# Redesigning a nanobody against a papain-family protein

The target is a peptidase C1A papain C-terminal domain-containing protein from rosids.

Target sequence: SNTQSSDYLAATISGYETIPSNDEEALLKAVSQQPVSTVIDGSGYVFKYYSGGVFDGECGTEMSHAVAIVGYGINEEGTKYWLVKNSWGESWGENGYMRIKRDVDAPEGMCGLARLAFYPLA

Starting nanobody, numbered sequentially along the chain: QVQLQESGGGLVQAGGSLRLSCVASGRTISNDLVVWFRQAPGKERKFVAAIFGEITLYAESVKGRFTISRDNAKNTVHLQMNSLKPEDTAVYYCHSLNLGLNAGYWGKGTQVTVSS

The two are predicted to dock like this:
């Protein structure tokens, strides 16, 4: 099972709202309303040298790198993606952004992005 | 010179308990995301448990048996491991990530061996 009720309560007390862990549908609803911070496995070679397209390469689920999910979409081939803002400058990825595959089989999402996601409360 | 030092590993019989500690020096980790990972011989490093503020997360395989906690006065994160099984045998690593700086540090690991 999961710790959703405990995670939700703790996030409310700390001044952040967490999205239910391992739930890309809940993540989608949150991202539709504001940018959402998340932690991904950014340690893989393929991720570090990402240059464009919807990323669906190999990555683990180590929680090593913080990014912001700022949007989502579907490309012309019907592939769903998250739009992610990275902090490695405009020469990385798509002008500093990454499209990463959305609604994958693994409940934690591509690169673990759905495991711990949150946004600050106003 | 940030350093993380794990301790508390060792040999234990199945059903037993161990308490791991991850002590930081060189920086305060009270506001970091701290994660325990484990790596069995020949296998990939796997997520075990995470703590961020008062938020805790657990891998399904350890939920109900392991408890992650923090002692900010001692700049330490603990992993209480109960009802240990041979499959929990691994080197356990802590990793501390400051989300604002996007800066992370690994400990050197502590061996946990659970005999049947």
């Amino acid at each position: 099972s999961n710790t959703q009720s405990s995670d939700y309560l703790a996030a409310t007390i700390s001044g952040y709202e967490t999205i239910p862990s391992n739930d890309e549908e809940a993540l989608l609803k949150a991202v539709s309303q504001q940018p959402v911070s998340t932690v991904i496995d950014g340690s893989g070679y393929v991720f570090k040298y990402y240059s464009g397209g919807v990323f669906d390469g190999e990555c683990g689920t180590e929680m090593s790198h913080a990014v912001a999910i700022v949007g989502y979409g579907i490309n012309e081939e019907g592939t769903k993606y998250w739009l992610v803002k990275n902090s490695w400058g405009e020469s990385w990825g798509e002008n500093g952004y990454m499209r990463i595959k959305r609604d994958v089989d693994a409940p934690e999402g591509m690169c673990g992005l759905a495991r711990l996601a949150f946004y600050p409360l106003a | 010179q940030v350093q993380l030092q794990e301790s508390g590993g060792g040999l234990v019989q199945a059903g037993g308990s161990l308490r791991l500690s991850c002590v930081a020096s060189g920086r305060t980790i009270s506001n970091d995301l701290v994660v325990w990972f484990r790596q069995a011989p020949g296998k990939e490093r796997k997520f075990v448990a995470a703590i961020f503020g008062e938020i805790t997360l657990y891998a399904e395989s350890v939920k109900g048996r392991f408890t992650i906690s923090r002692d900010n006065a001692k700049n330490t994160v603990h992993l209480q491991m109960n009802s240990l099984k041979p499959e929990d045998t691994a080197v356990y690593y802590c990793h501390s990530l400051n989300l604002g700086l996007n800066a992370g540090y690994w400990g050197k690991g502590t061996q946990v061996t659970v005999s049947s």

All structures here are computed, and each binding change reflects a model's assessment of the interface rather than a measurement.

## Design 1: L33Y and T56R

The binder's L33, in CDR1, rests on target V39, M63 and L116, while T56, in CDR2, grazes target D7. When L33Y and T56R are modeled, the complex is greatly destabilized. No reliable pose emerges. Tyrosine may be too bulky for this hydrophobic patch, though the arginine could also be responsible.

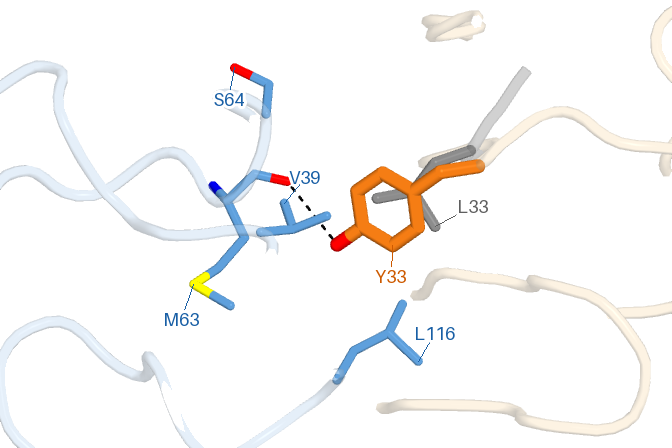
L33Y near V39, M63 and L116, with the old side chain gray, the new one orange and target residues blue. Only one of the repeated predictions is pictured each time, with dashes for its possible hydrogen bonds; the text counts only contacts that most of the models share.

## Design 2: I55L and N102S

I55, in CDR2, touches target A10 and T18. N102, in CDR3, hydrogen-bonds to target H65, S87 and the A66 backbone. Were the binder to take on I55L and N102S, the predicted result would be a large loss of binding. The model cannot place it confidently. Serine is probably too short to reproduce asparagine's bonds.

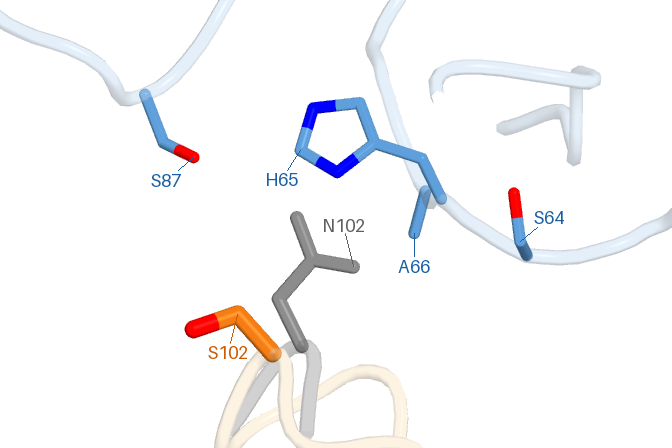
N102S laid onto the earlier pose, beside target H65, A66 and S87.

## Design 3: V35W and N102W

Tryptophan replaces both V35, a CDR1 contact with target M63, and the hydrogen-bonding N102. All told, this variant is predicted to bind more weakly. Its pose is uncertain, and either large ring could crowd a site that held a small residue.

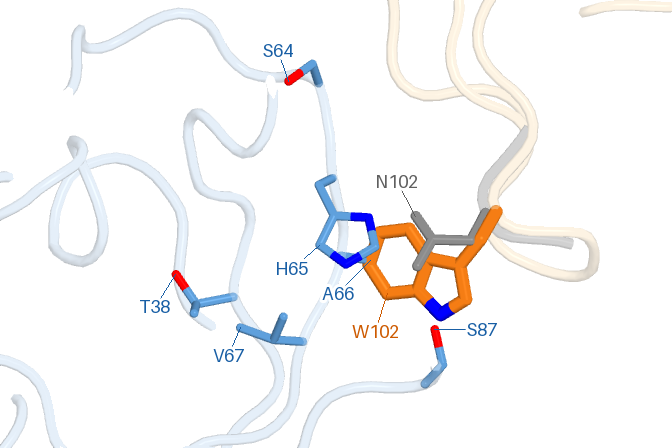
N102W laid onto the earlier pose, near target H65, A66, V67 and S87.

## Design 4: I55V and N102F

I55V shortens the side chain touching target A10 and T18, and N102F puts an aromatic ring by target H65. In this variant, the binder's modeled hold is much weaker. There is no dependable pose, but phenylalanine's inability to make the amide's hydrogen bonds is a plausible cause.

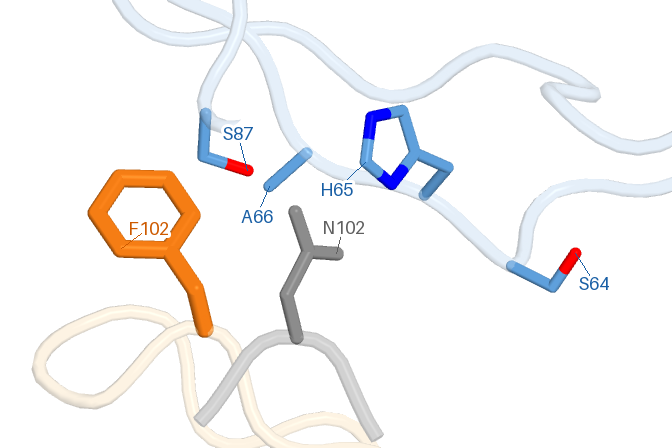
N102F with target S64, H65, A66 and S87.

## Design 5: I55H and L99R

Consider I55H, beside target T18, and L99R, at a CDR3 position lying against target F118. Relative to the current lead, still the starting nanobody, predicted affinity falls sharply. No convincing pose is found. A positive charge may suit this hydrophobic contact poorly, though the histidine's share is unknown.

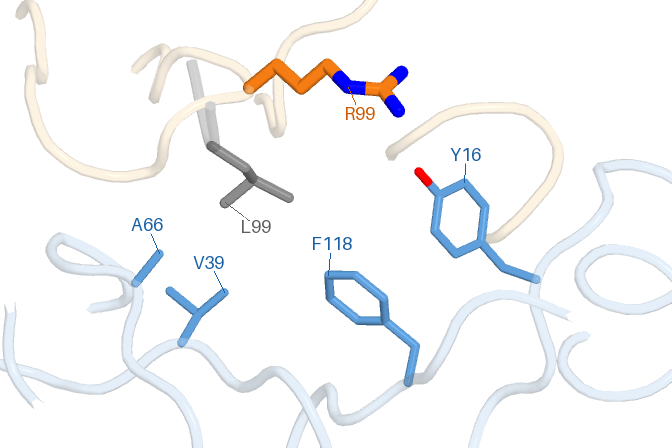
L99R laid onto the earlier pose, near target Y16, V39 and F118.

## Design 6: T56H and N102M

T56 only brushes target D7, whereas N102 bonds to target H65, A66 and S87. When T56H and N102M are modeled, the complex is destabilized.

H56 finds no steady partner, and M102 rests on target A66 and V67 without hydrogen bonds. The binder shifts: framework F37 gains target M63 and S64, but L33 and V35 lose M63, and L57 loses target R115. This suggests that asparagine helps fix the binder's orientation.

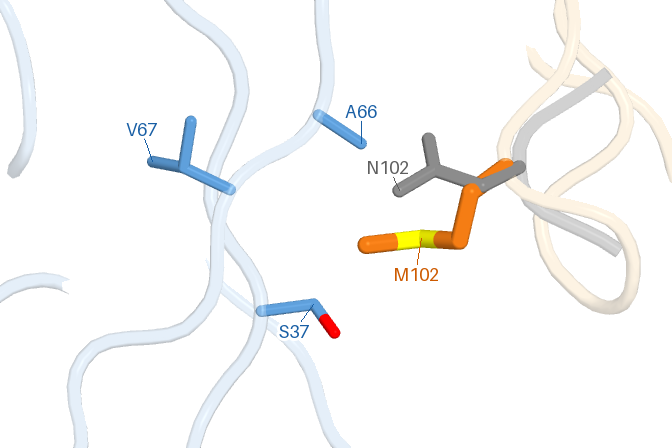
N102M near target S37, A66 and V67, with the old binder laid onto the new pose.

## Design 7: G53S and L99V

G53, in CDR2, has no consistent target contact, and L99 leans on target F118. With G53S and L99V, the expected result is an improvement in binding, so both carry forward.

V99 touches target Y16 as well as F118, while S53 has no steady partner. Binder F52 gains target T18, although V35 loses target M63 and N102 loses its bond to target S87. Compact valine may fit the aromatic pair better, or serine may steady CDR2.

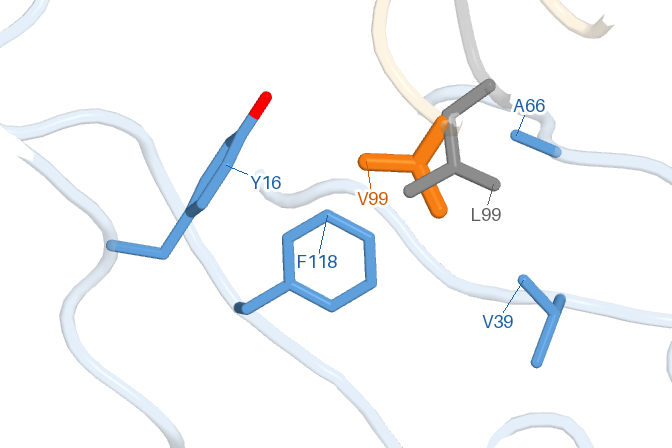
L99V with target Y16, V39, A66 and F118.

## Design 8: I55K and G100E

In the current lead, I55 touches target T18, and G100, in CDR3, skims target Y16. All told, the I55K and G100E variant is predicted to bind far more strongly, and it becomes the current lead.

K55 keeps the T18 contact and hydrogen-bonds to target S21, while E100 hydrogen-bonds to Y16. Binder F52 loses T18. Both long side chains reach polar partners, which probably explains the gain, though their contributions cannot be separated.

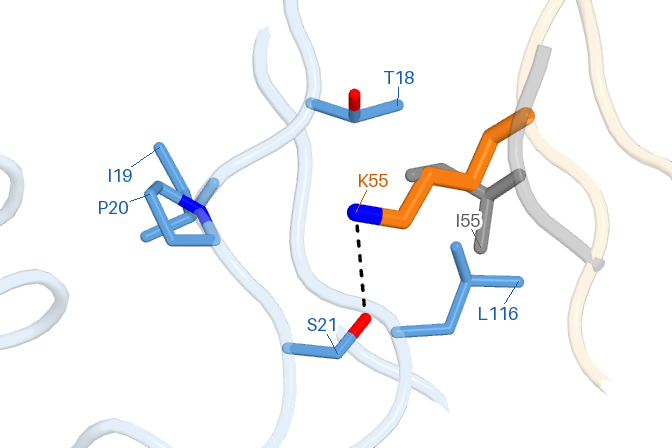
I55K beside target T18, P20 and S21.

## Design 9: K55M and N102I

K55 bonds to target S21, and N102 to target H65 and the A66 backbone. With K55M and N102I, the binder's predicted hold is much weaker. The model settles on no trustworthy pose, perhaps because nonpolar replacements remove hydrogen bonds in two loops at once.

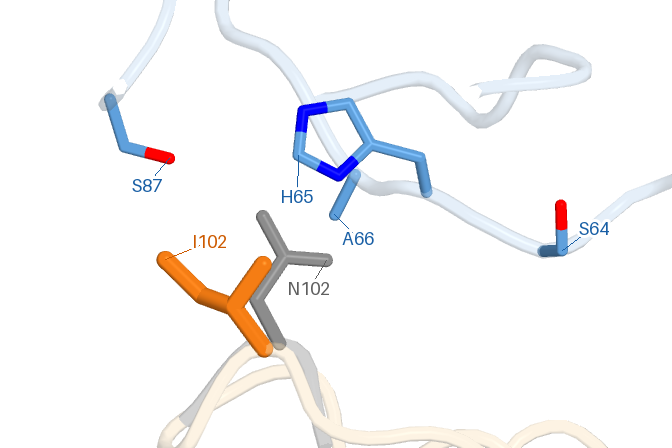
N102I laid onto the earlier pose, beside target H65, A66 and S87.

## Design 10: L33I and F52I

Consider isoleucine at both L33, which touches target V39, M63 and L116, and F52, which covers target Y16, L116 and F118. Computed affinity drops far below the current lead's.

I33 trades V39 and M63 for F118, and I52 loses L116. Binder S53 gains a bond to the Y16 backbone, but K55 loses its bond to target S21. Isoleucine branches closer to the backbone than leucine, which may keep position 33 from reaching across its patch.

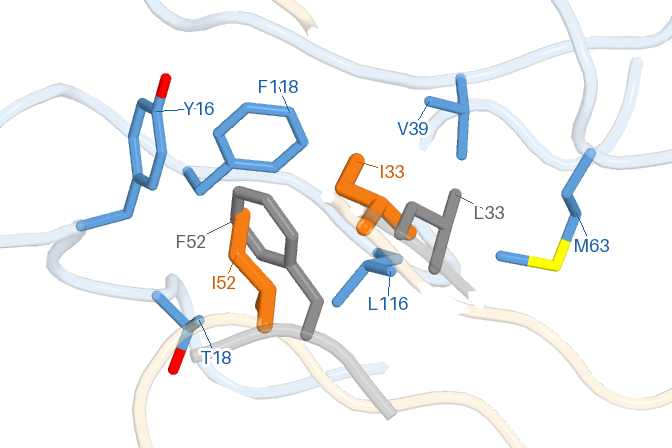
L33I and F52I with target Y16, V39, M63, L116 and F118.

## Design 11: K55T and N102I

K55 spans target T18 and S21, and N102 bonds to target H65 and A66. When K55T and N102I are modeled, the complex is strongly destabilized.

T55 hydrogen-bonds to T18 instead of S21. I102 merely touches A66, and binder F52 loses target L116. Since position 55 still makes a hydrogen bond, the missing asparagine is the likelier cause.

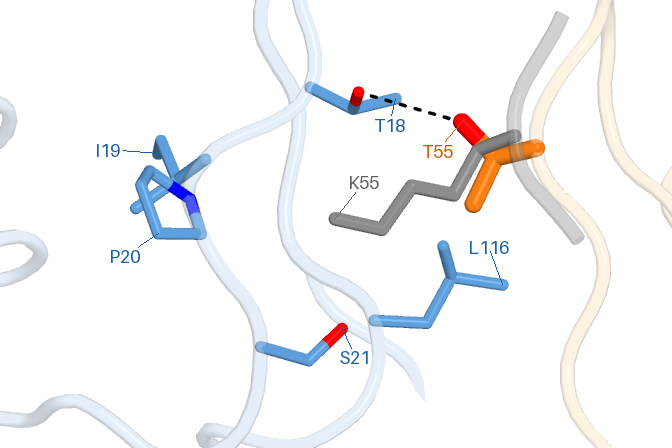
K55T beside target T18, P20 and S21.

## Design 12: F52I and L97I

F52 lies on target Y16, L116 and F118, and L97, in CDR3, on target S64. Were the binder to adopt F52I and L97I, it would be expected to lose a great deal of binding. Yet both isoleucines keep those partners, and binder S53 adds a bond to the Y16 backbone. The contacts do not explain this result.

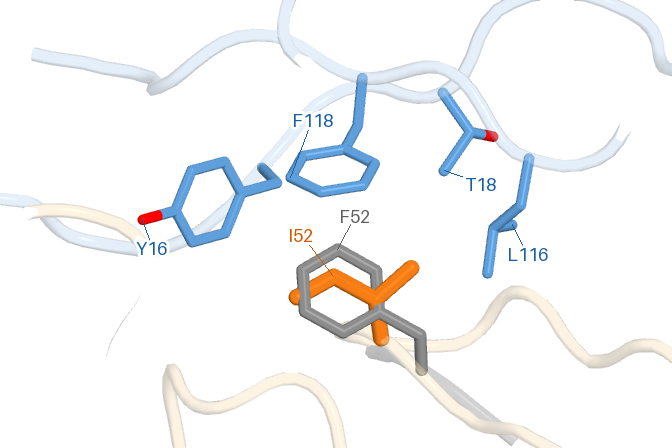
F52I with target Y16, T18, L116 and F118.

## Design 13: F52I and K55S

F52I, over target Y16, L116 and F118, now accompanies K55S, which shortens the residue bonded to target S21. All told, this variant is predicted to bind about as well as the current lead, which stays.

I52 loses L116, S55 bonds to target T18 instead of S21, and binder L97 loses target S64. Binder N31 and S53 gain bonds to the backbones of target I13 and Y16, respectively, perhaps compensating. F52I can be tolerated, which points suspicion at its earlier partners, L33I and L97I.

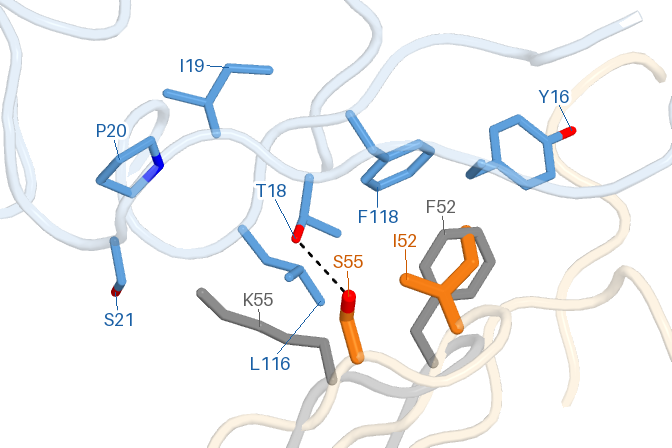
F52I and K55S near target Y16, T18, S21, L116 and F118.

## Design 14: L57I and L97I

L57, in CDR2, touches target L116, and L97 touches target S64. In the L57I and L97I variant, the computed hold is much weaker. Both contacts persist, so they offer no explanation. The recurrence of L97I hints that leucine's shape matters there.

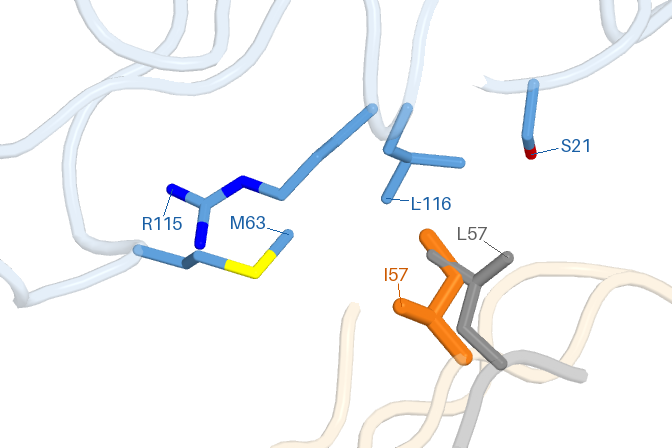
L57I near target M63, R115 and L116.

## Design 15: F52M and L97I

Consider F52M, a flexible chain replacing the ring on target Y16, L116 and F118, together with L97I beside target S64. Predicted affinity is greatly lowered, and the pose is unreliable. L97I has now accompanied large losses with different partners, making it the likely liability, although it is never tested alone.

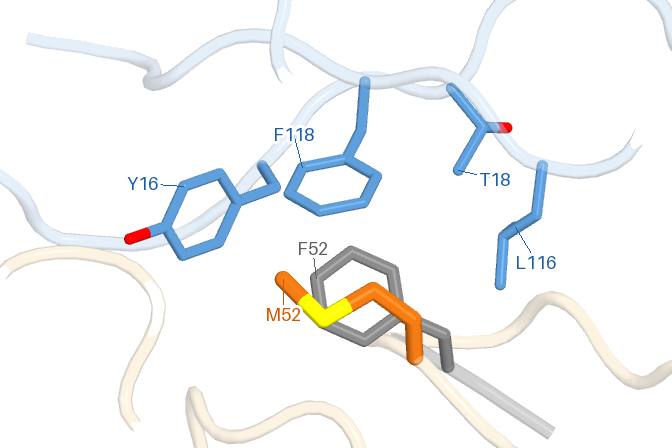
F52M with target Y16, T18, L116 and F118.

## Design 16: N31L and F52L

N31, in CDR1, has no steady contact in the current lead, while F52 covers target Y16, L116 and F118. When N31L and F52L are modeled, the complex is stabilized, and both are kept.

L31 reaches target I13, and L52 retains all of phenylalanine's partners. The added hydrophobic contact may supply the gain, while position 52 apparently needs no aromatic ring.

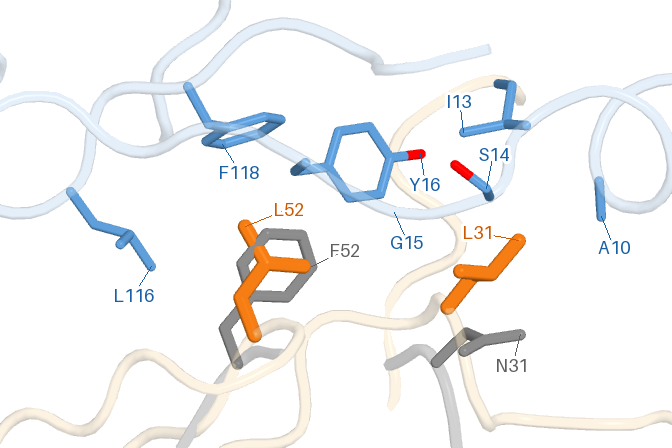
N31L and F52L with target I13, Y16, L116 and F118.

## Design 17: L33Y and S53Y

In the current lead, L33 touches target V39 and L116, and S53 bonds to the backbone of target Y16. With L33Y and S53Y, the predicted result is a large loss of binding.

Y33 adds target F118, and binder L97 gains V39. However, Y53 lies on target G15 without the backbone bond, and K55 loses its bond to target S21. The bulky rings may nudge CDR2 out of place.

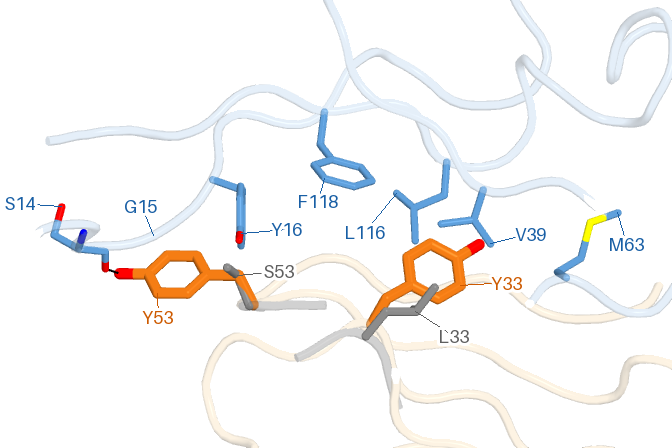
L33Y and S53Y near target G15, Y16, V39, L116 and F118.

## Design 18: S53E and L57K

S53 bonds to the target's Y16 backbone, and L57 rests on target R115 and L116. All told, the S53E and L57K variant is expected to bind far more weakly.

E53 keeps the bond and touches target G15. K57 only grazes target S21 and R115, and both it and binder L52 lose L116. Lost hydrophobic packing is a likely cause, possibly worsened by a positive charge near R115.

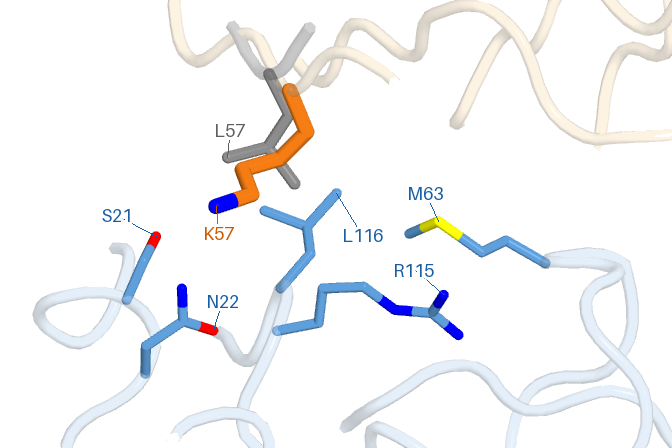
L57K near target S21, M63, R115 and L116.

## What this target wants

The best design is design 16, which carries N31L, F52L, G53S, I55K, L99V and G100E. Its interface is confidently modeled, and its predicted binding is far better than the starting nanobody's.

Final sequence: QVQLQESGGGLVQAGGSLRLSCVASGRTISLDLVVWFRQAPGKERKFVAAILSEKTLYAESVKGRFTISRDNAKNTVHLQMNSLKPEDTAVYYCHSLNVELNAGYWGKGTQVTVSS

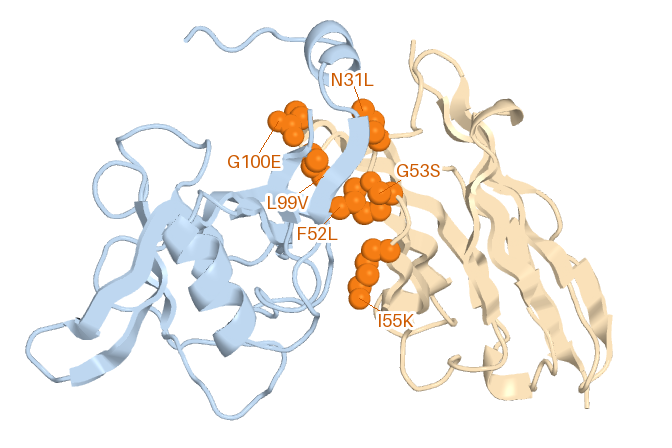
The final complex, with the target pale blue, the binder pale orange and changed side chains as orange spheres.

The predictions favor medium-sized aliphatic side chains on the target's hydrophobic surface. Binder L33, L52, L57 and V99 together cover target Y16, V39, L116 and F118, while L31 reaches target I13 and L97 rests on target S64 and H65. The untested framework contributes too: F47 touches target M63, and R45 forms a salt bridge with target E62.

They also favor well-placed hydrogen bonds. Binder N102 bonds to target H65, S87 and the A66 backbone, and every design replacing it fares worse. Binder S53 and E100 engage target Y16, and K55 reaches target S21, though a design with serine at 55 holds level.

Because the replacements come in pairs, individual blame remains an inference. Still, the predictions argue against losing N102, placing tyrosine at 33 or 53, putting positive charges at 57 or 99, and treating isoleucine as interchangeable with leucine at 33, 57 or especially 97.